The starting design is a 124-residue nanobody (VHH) modelled against an AraC family transcriptional regulator from Parablautia intestinalis, possibly a single domain of that protein. It sits on a mostly helical surface, held mainly by its CDR3 loop. Every structure and outcome here reflects how a structure prediction model sees the interface, and none comes from an experiment.

Target sequence: MNISSHLNQHISLADISSYVHFTPSYLSRYYKKQTGMNLKDYIMDCKIHRAIQMLKEGVPVSLIAEQLSFCSSSHFIHVFKEKTGQTPNAYISS

Starting nanobody: QVKLEESGGGSVQTGGSLRLTCAASGRTSSVKMMGWFRQAPGKEREFVSGILLGDGRTGYADSVKGRFTISRDNAKNTVDLQMNSLKPEDTAIYYCAASKLFFLGRDPKDFAYWGQGTQVTVSS

Backbone model:
């Protein structure tokens, strides 16, 4: 399954599990076993990776948060800083 | 919250070998990737090699492929860079870097934590 291709469509763990006909709990445990990583955390990392690409293309922070299904721009900024060590604006300026 | 300490740097002749070690301490459970960057005088910091801690996938800059090998020891929270067939153009300060993101990033801006650096000098 190509999780990266679904990130621009408001995809959650529940959406993926419906697509592949597994419960969210089963999918998360299976993924952890195969990769050593929680699937929710992996999806978030994919979103941040895509967000970095969108920032480099000049996409505004608010649109990134919306397109990648963050609860708010503030939530996106918080997670981005937690993962990269800097805010999206600082990332662009450096 | 994550501290990175490099060791193993030094001077060697062309064709020689060195082994760098990066030890991570602190809140290391959030670290997903570790790697090495280097910076020669007057140049920008460039990616050398990286490894995903969860599954062991590796990445290398083209200039070091086949000569350098990155490896991990998750029990010790260390990453090693074995550098063989060293050339004068490998001379640089080598920095360990760590990311909370599970992808093989090559951009310094993707890394939240950095070591102080260790000098590697390769003489003719």
């Amino acid at each position: 399954m190509n999780i990266s291709s679904h990130l621009n469509q408001h995809i959650s763990l529940a959406d993926i599990s419906s697509y592949v006909h597994f419960t969210p709990s089963y999918l998360s445990r299976y993924y952890k076993k195969q990769t050593g990583m929680n699937l929710k955390d992996y999806i978030m990392d994919c979103k941040i990776h895509r967000a970095i690409q969108m920032l480099k293309e000049g996409v505004p922070v608010s649109l990134i948060a919306e397109q990648l299904s963050f609860c708010s721009s503030s939530h996106f900024i918080h997670v981005f800083k937690e993962k990269t060590g800097q805010t999206p604006n600082a990332y662009i300026s450096s | 919250q994550v501290k990175l300490e490099e060791s193993g740097g030094g001077s060697v002749q062309t064709g020689g070998s060195l082994r760098l070690t990066c030890a991570a301490s602190g809140r290391t459970s959030s670290v997903k990737m570790m790697g090495w960057f280097r910076q020669a005088p007057g140049k920008e910091r460039e990616f050398v090699s990286g490894i995903l801690l969860g599954d062991g996938r590796t990445g290398y800059a083209d200039s070091v492929k086949g000569r350098f090998t990155i490896s991990r020891d998750n029990a010790k929270n260390t990453v090693d860079l074995q550098m063989n067939s060293l050339k004068p153009e490998d001379t640089a300060i080598y920095y360990c870097a760590a990311s909370k993101l599970f992808f093989l990033g090559r951009d310094p801006k993707d890394f939240a934590y950095w070591g102080q650096g260790t000098q590697v000098t390769v003489s003719s």

Residues are numbered sequentially along each chain, not by an antibody scheme. In CDR3, Lys100 to Phe103 lie against the target's Met37, Tyr42, Asp45, Ile48, His49, Glu82 and Lys83, while Asp107, Lys109 and Asp110 reach the target's Lys56, Gln86, Tyr91 and Ser94. From CDR1, Lys32 forms salt bridges with the target's Asp41 and Asp45.

Trial 1 makes the edits Asp55Asn and Phe102Asp. Asp55, in CDR2, only grazes the target's Thr35, while Phe102 rests on target Met37, Tyr42 and Asp45 and hydrogen-bonds to Asp45 through its backbone. Predicted affinity decreases. The variant has no reliable pose, so the reason is uncertain, but an aromatic contact has been traded for a negative charge near an acidic target residue.

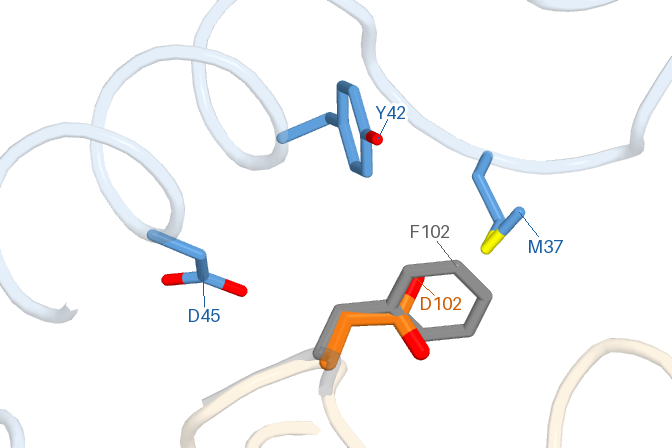
Phe102Asp beside target Met37, Tyr42 and Asp45, with the old side chain gray, the new one orange and target residues blue. Each close-up shows one of several predicted models, with close polar atoms joined by dashes; only those that persist from model to model count as bonds in the text.

Trial 2 combines Phe102Asp with Ala112Glu, again on the starting design. Ala112, in CDR3, lightly brushes the target's Lys83, Thr84 and Gly85. This variant ranks far worse. It cannot be placed with confidence, leaving the cost of each new acid unknown.

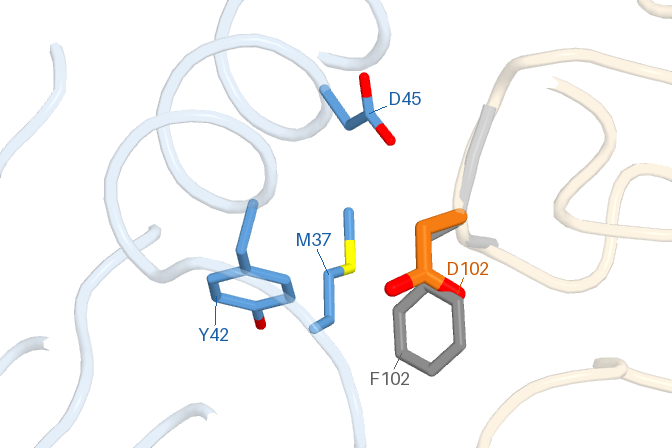
Phe102Asp, laid onto the earlier pose, with target Met37, Tyr42 and Asp45.

Trial 3 pairs Phe102Asp with Met33Glu, at a CDR1 position that has no steady hold on the target. Predicted affinity is much lower. Again no dependable pose emerges. Loss of the Phe102 ring is common to the trials so far, although it has not been tested alone.

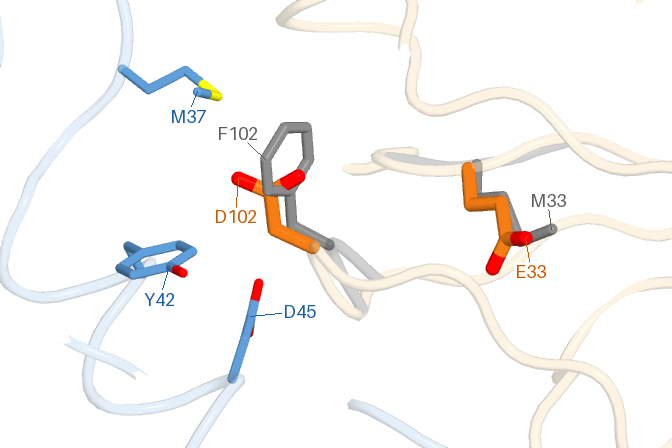
Phe102Asp and Met33Glu, with target Met37, Tyr42 and Asp45.

Trial 4 joins Phe102Asp to Gly105Leu. Gly105, in CDR3, makes no lasting target contact. Predicted affinity increases, and both edits are carried forward as the best design so far. Asp102 keeps the backbone hydrogen bond to target Asp45, and Leu105 just reaches target His49. Elsewhere, Phe103 gains packing on target Asp45 and Cys46, and Asp110 on target Ile52. Replacing a flexible glycine may settle the loop in a shape that accommodates Asp102, though Gly105Leu is never tested alone.

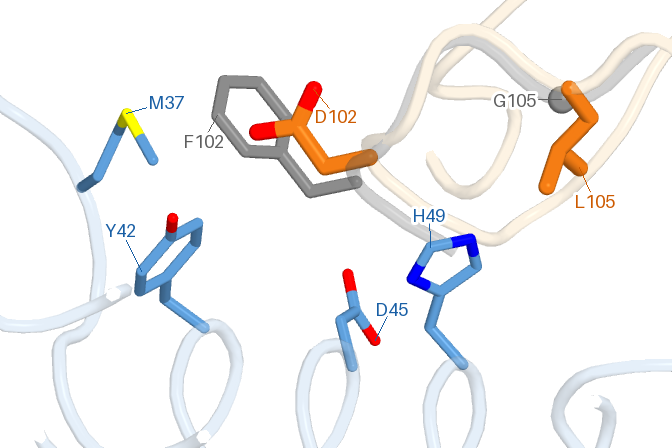
Phe102Asp and Gly105Leu, with target Met37, Tyr42, Asp45 and His49.

Trial 5 introduces Leu52Asn and Lys100Gly. Leu52, in CDR2, has no consistent target contact, whereas Lys100 hydrogen-bonds to the backbone of target Glu82 and leans on target Lys83. The result is a much poorer predicted binder. Its pose is unresolved, but glycine has no side chain to make those contacts and may also loosen CDR3.

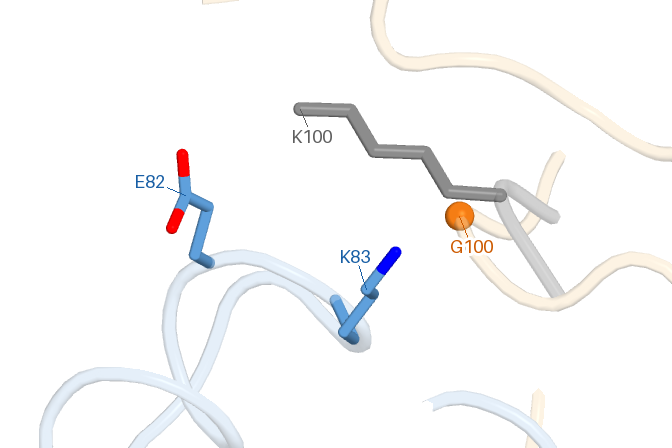
Lys100Gly beside target Glu82 and Lys83.

Trial 6 tries Lys100Gln with Ala112His. Lys100 holds the target's Glu82 and Lys83 as before, and Ala112 now lies against target Thr84. The pair is predicted to weaken binding greatly, and no trustworthy pose is found. Like glycine, glutamine lacks lysine's reach and charge, which may matter here, though the histidine ring could also crowd Thr84.

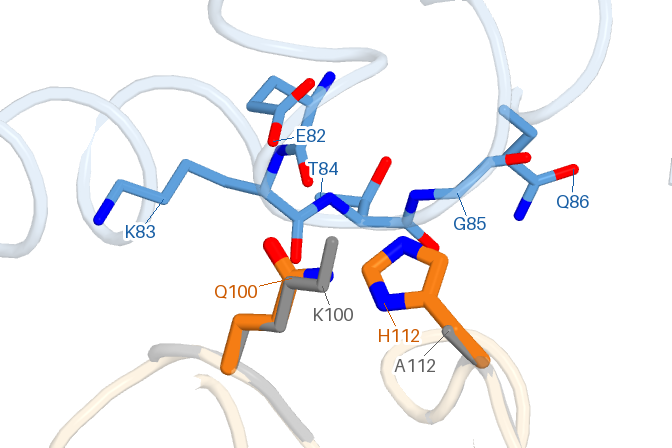
Lys100Gln and Ala112His, laid onto the earlier pose, with target Glu82 to Gln86.

Trial 7 makes Leu105Phe and Asp110Leu. Leu105 skims the target's His49, and Asp110 touches target Ile52 and hydrogen-bonds to target Tyr91. The variant ranks worse. Phe105 finds no steady contact, and Leu110 packs against target Ile52, Thr84 and Tyr91 but cannot make the hydrogen bond. Phe103 gains target Ile48 and Ile52, yet Lys100 loses its contacts, and Asp102 loses its backbone bond while sitting near the like charge of target Asp45. The added nonpolar packing apparently fails to repay the lost polar anchors.

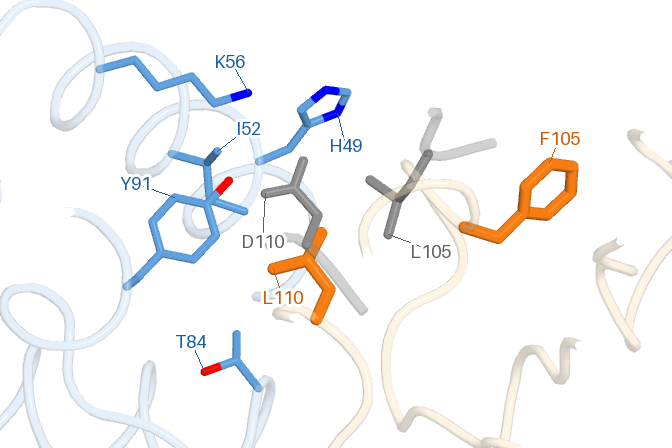
Asp110Leu and Leu105Phe, with target His49, Ile52, Lys56, Thr84 and Tyr91.

Trial 8 brings in Phe103Asp and Asp110Glu. The Phe103 ring lies across the target's Asp45, Cys46 and His49, and Asp110 meets target Ile52 and Tyr91. Predicted affinity decreases sharply. Without a firm pose the cause is a guess: Asp103 would give up the ring's packing and bring a like charge toward Asp45, and the longer Glu110 might miss Tyr91.

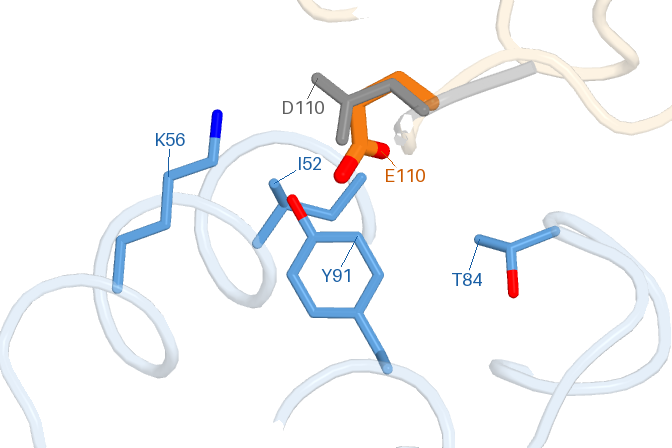
Asp110Glu, laid onto the earlier pose, with target Ile52, Lys56, Thr84 and Tyr91.

Trial 9 tests Arg57Asp and Leu105Arg. Arg57, in CDR2, makes no regular target contact, and Leu105 has only its light touch on target His49. This design ranks far worse and has no settled pose. The old contacts do not explain so large a loss, so an effect on loop shape or charge is possible.

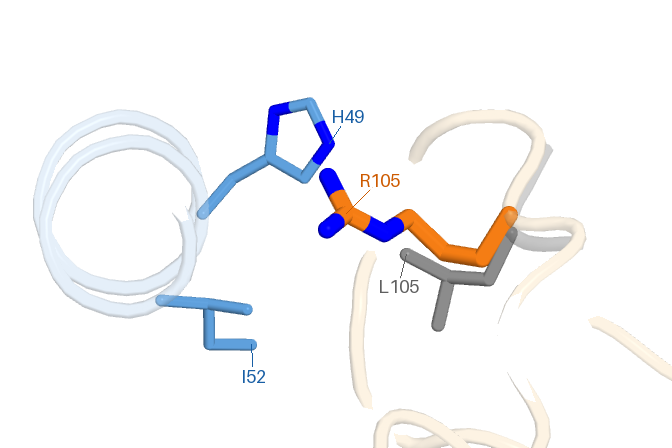
Leu105Arg, laid onto the earlier pose, with target His49 and Ile52.

Trial 10 applies Phe103Leu and Leu105Ser to two residues that meet the target's His49, with Phe103 also covering target Asp45 and Cys46. Predicted affinity is far lower, and the binding position is uncertain. Both side chains shrink, which may leave too little nonpolar surface against this helix.

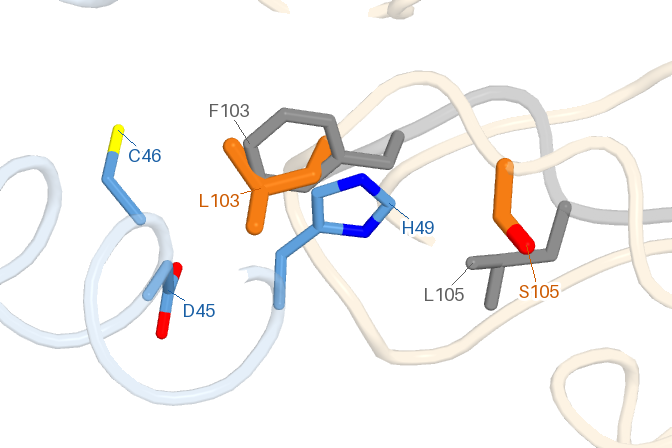
Phe103Leu and Leu105Ser, with target Asp45, Cys46 and His49.

Trial 11 carries Phe103Arg and Ala112Pro, changing the ring over target Asp45, Cys46 and His49 and the methyl group against target Thr84. These edits are predicted to weaken binding substantially. No convincing pose results. Arginine could in principle pair with Asp45, but it may replace the ring's packing poorly, and proline may distort the end of CDR3.

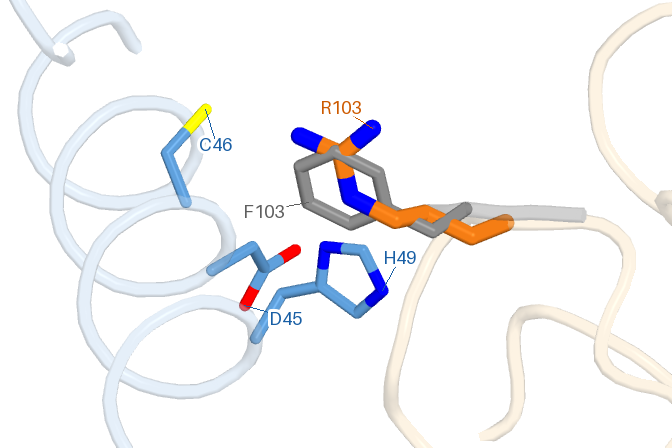
Phe103Arg beside target Asp45, Cys46 and His49.

Trial 12 combines Phe103Met with Asp107Tyr. Phe103 covers the same helical patch, and Asp107 forms a salt bridge with the target's Lys56. The variant is a far poorer predicted binder, with no well-defined pose. Methionine is nonpolar but lacks a flat, rigid face, and tyrosine cannot form the salt bridge, so either could be responsible.

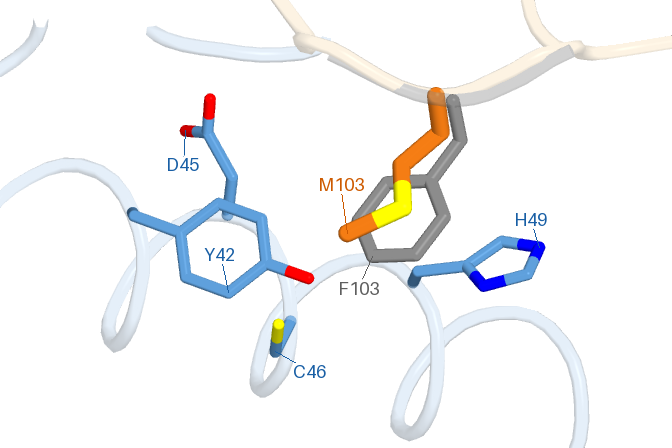
Phe103Met beside target Tyr42, Asp45, Cys46 and His49.

Trial 13 makes Phe103Gln and Asp107Trp, again replacing the ring on target His49 and the acid paired with target Lys56. It ranks much worse. The pose is unreliable, but the likely explanation is similar, since neither the aromatic packing at 103 nor the charge at 107 is preserved.

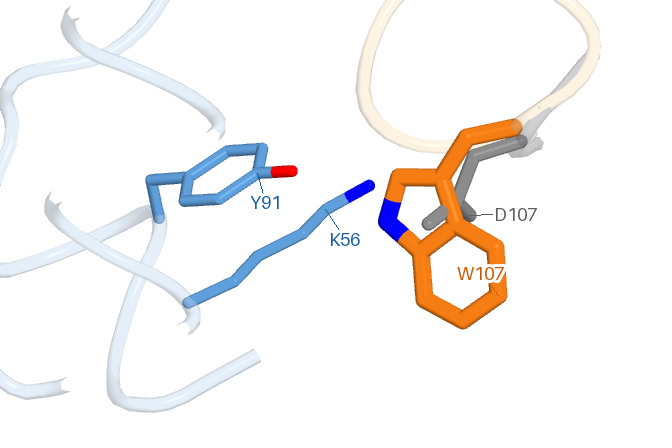
Asp107Trp, laid onto the earlier pose, with target Lys56 and Tyr91.

Trial 14 pairs Leu101Val with Phe103Leu. Leu101 nestles among the target's Asp45, Ile48 and Lys83, and Phe103 spans target Asp45, Cys46 and His49. Predicted affinity is lower. The nanobody shifts, putting Val101 on target Thr84 and Leu103 on target Asp45, Ile48 and His49. Arg57 now touches target Met37 and pairs with Asp45, and Asp102 makes a backbone hydrogen bond with target Lys83. However, Lys32 loses its salt bridge to Asp45 and Lys100 its bond to target Glu82. The smaller side chains seem unable to hold the original seating.

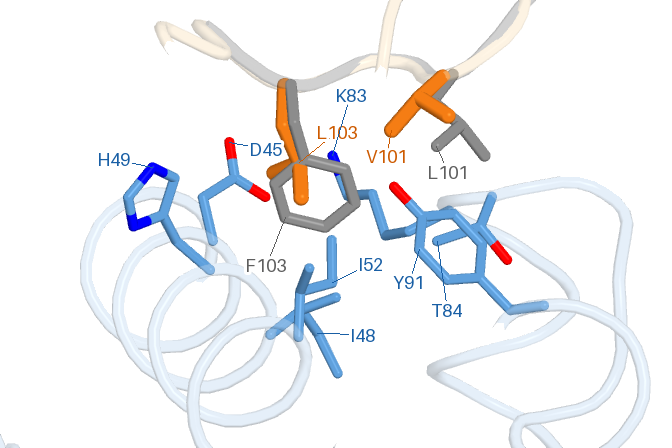
Phe103Leu and Leu101Val, with the old binder laid onto the new pose, near target Asp45, Ile48, His49, Lys83 and Thr84.

Trial 15 tries Met33Glu and Ala112Glu together. Met33 has no steady target contact, and Ala112 rests on target Thr84. The variant ranks better and becomes the best design so far, keeping both edits. Glu33 still has no stable partner, while Glu112 lies along target Thr84 and Gly85. That wider contact may help, as may negative charge in the vicinity of target Lys83, but the two edits cannot be separated. Each appeared in a much poorer predicted binder in trials 2 and 3, which lacked Leu105, so their effect seems to depend on context.

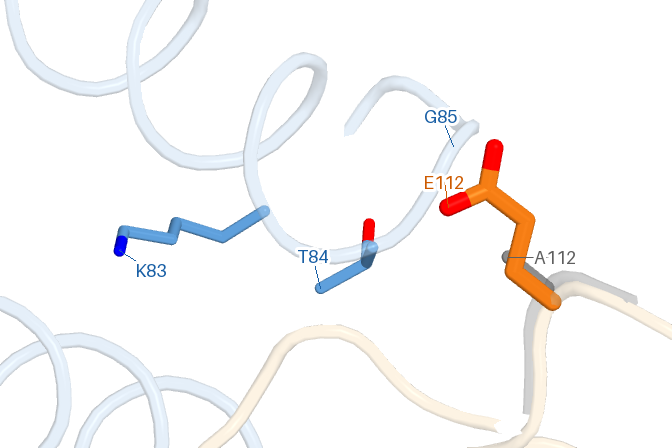
Ala112Glu beside target Lys83, Thr84 and Gly85.

Trial 16 makes Asp102Arg and Asp110Ser. In the best design so far, Asp102 touches target Met37 and bonds through its backbone to target Asp45, while Asp110 meets target Ile52 and Tyr91 and now also forms a salt bridge with Lys56. Predicted affinity decreases steeply, and the model settles on no pose. Serine gives up that salt bridge, and arginine may be hard to fit at 102 despite the acid nearby.

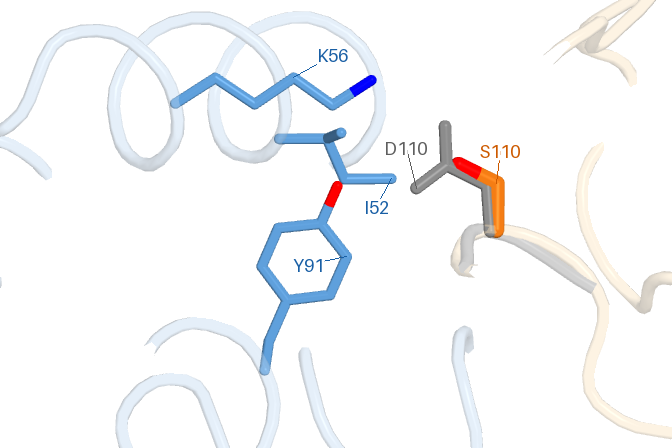
Asp110Ser, laid onto the earlier pose, with target Ile52, Lys56 and Tyr91.

Trial 17 introduces Leu101Gln and Lys109Tyr. Leu101 sits against the target's Asp45, Ile48 and Lys83. Lys109 lies along target Tyr91 and Ser94, bonding to the backbone of Ser94 and, through its own backbone, to target Gln86. The design ranks far worse and cannot be positioned reliably. Glutamine may be too polar beside Ile48, and a rigid tyrosine may not follow lysine's path to Ser94.

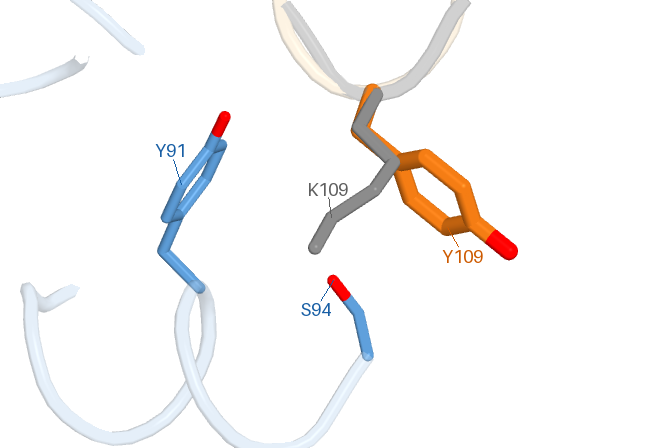
Lys109Tyr, laid onto the earlier pose, with target Tyr91 and Ser94.

Trial 18 tests Lys32Asn and Glu112Gln. Lys32 pairs with the target's Asp41 and Asp45, though it is also near the like charge of target Lys83, and Glu112 lies on target Thr84 and Gly85. Predicted affinity is much lower. Asn32 only grazes Asp45, while Gln112 stays on Thr84 and hydrogen-bonds to its backbone. The lost salt bridges are the likeliest cause, although removing the charge at 112 may contribute.

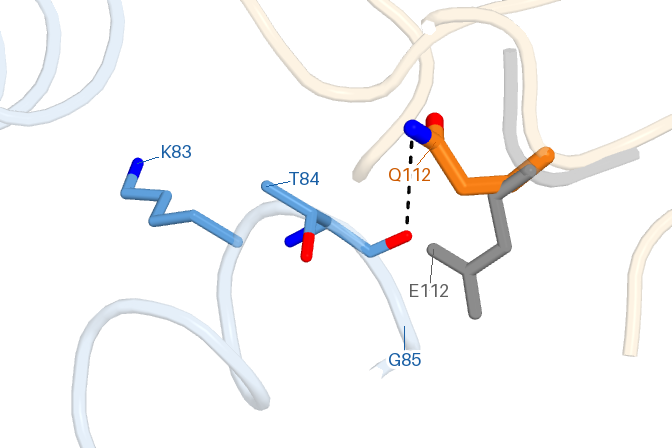
Glu112Gln beside target Lys83, Thr84 and Gly85.

Trial 19 combines Lys32Arg and Asp107Leu, replacing the partner of target Asp41 and Asp45 and a partner of target Lys56. The pair is predicted to weaken binding severely, and no credible pose remains. Arginine keeps the positive charge in a different shape, whereas leucine removes a salt bridge outright, as the other replacements at 107 do. That makes Asp107Leu the stronger suspect, without clearing Lys32Arg.

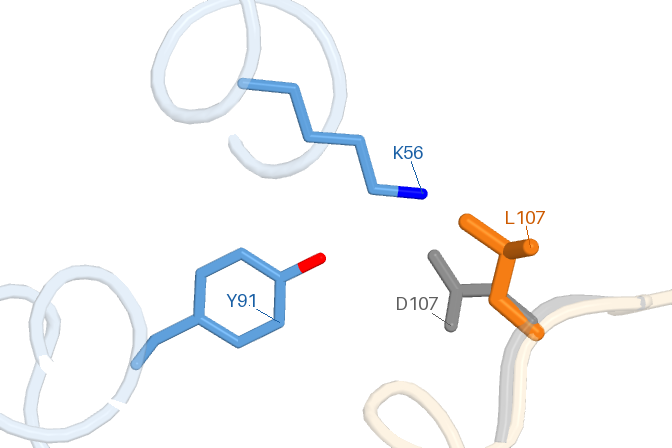
Asp107Leu, laid onto the earlier pose, with target Lys56 and Tyr91.

The best design overall is the one from trial 15, carrying Met33Glu, Phe102Asp, Gly105Leu and Ala112Glu. It ranks far better than the start, and its predicted interface is moderately confident.

Final nanobody: QVKLEESGGGSVQTGGSLRLTCAASGRTSSVKEMGWFRQAPGKEREFVSGILLGDGRTGYADSVKGRFTISRDNAKNTVDLQMNSLKPEDTAIYYCAASKLDFLLRDPKDFEYWGQGTQVTVSS

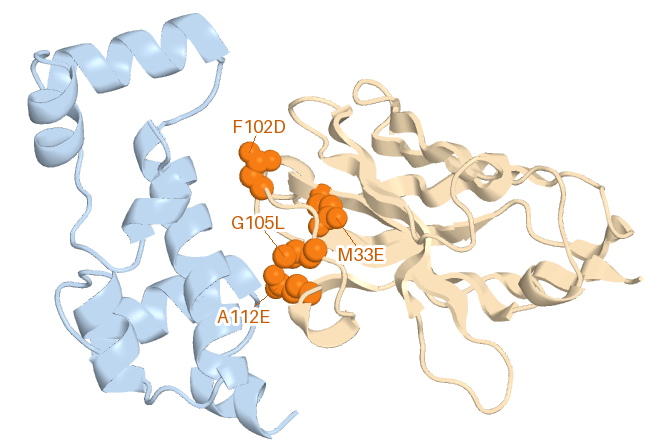
The final complex, with the target pale blue, the binder pale orange and side chains that differ from the start as orange spheres.

Against this target, the predictions favor a nonpolar CDR3 core flanked by well-placed charges, with the caution that every trial changes two positions. The core is leucine at binder position 101, beside target Ile48, and phenylalanine at 103, over target Cys46 and His49. Lysine at 32 meets the target's Asp41 and Asp45, lysine at 100 the backbone of its Glu82, and lysine at 109 its Tyr91 and Ser94. Aspartates at 107 and 110 answer target Lys56, with Asp110 also bonding to Tyr91. Position 102 supplies a backbone bond to target Asp45, and aspartate there is favored only in designs that also have Leu105. Glutamate at 112, along target Thr84 and Gly85, is favored in company with Glu33.

The predictions argue against shrinking the core residues or making them polar, replacing the Phe103 ring, neutralizing the anchoring lysines, or trading the acids near target Lys56 for nonpolar bulk. They also suggest caution at positions such as 105, which hardly touch the target but may shape the loop that does.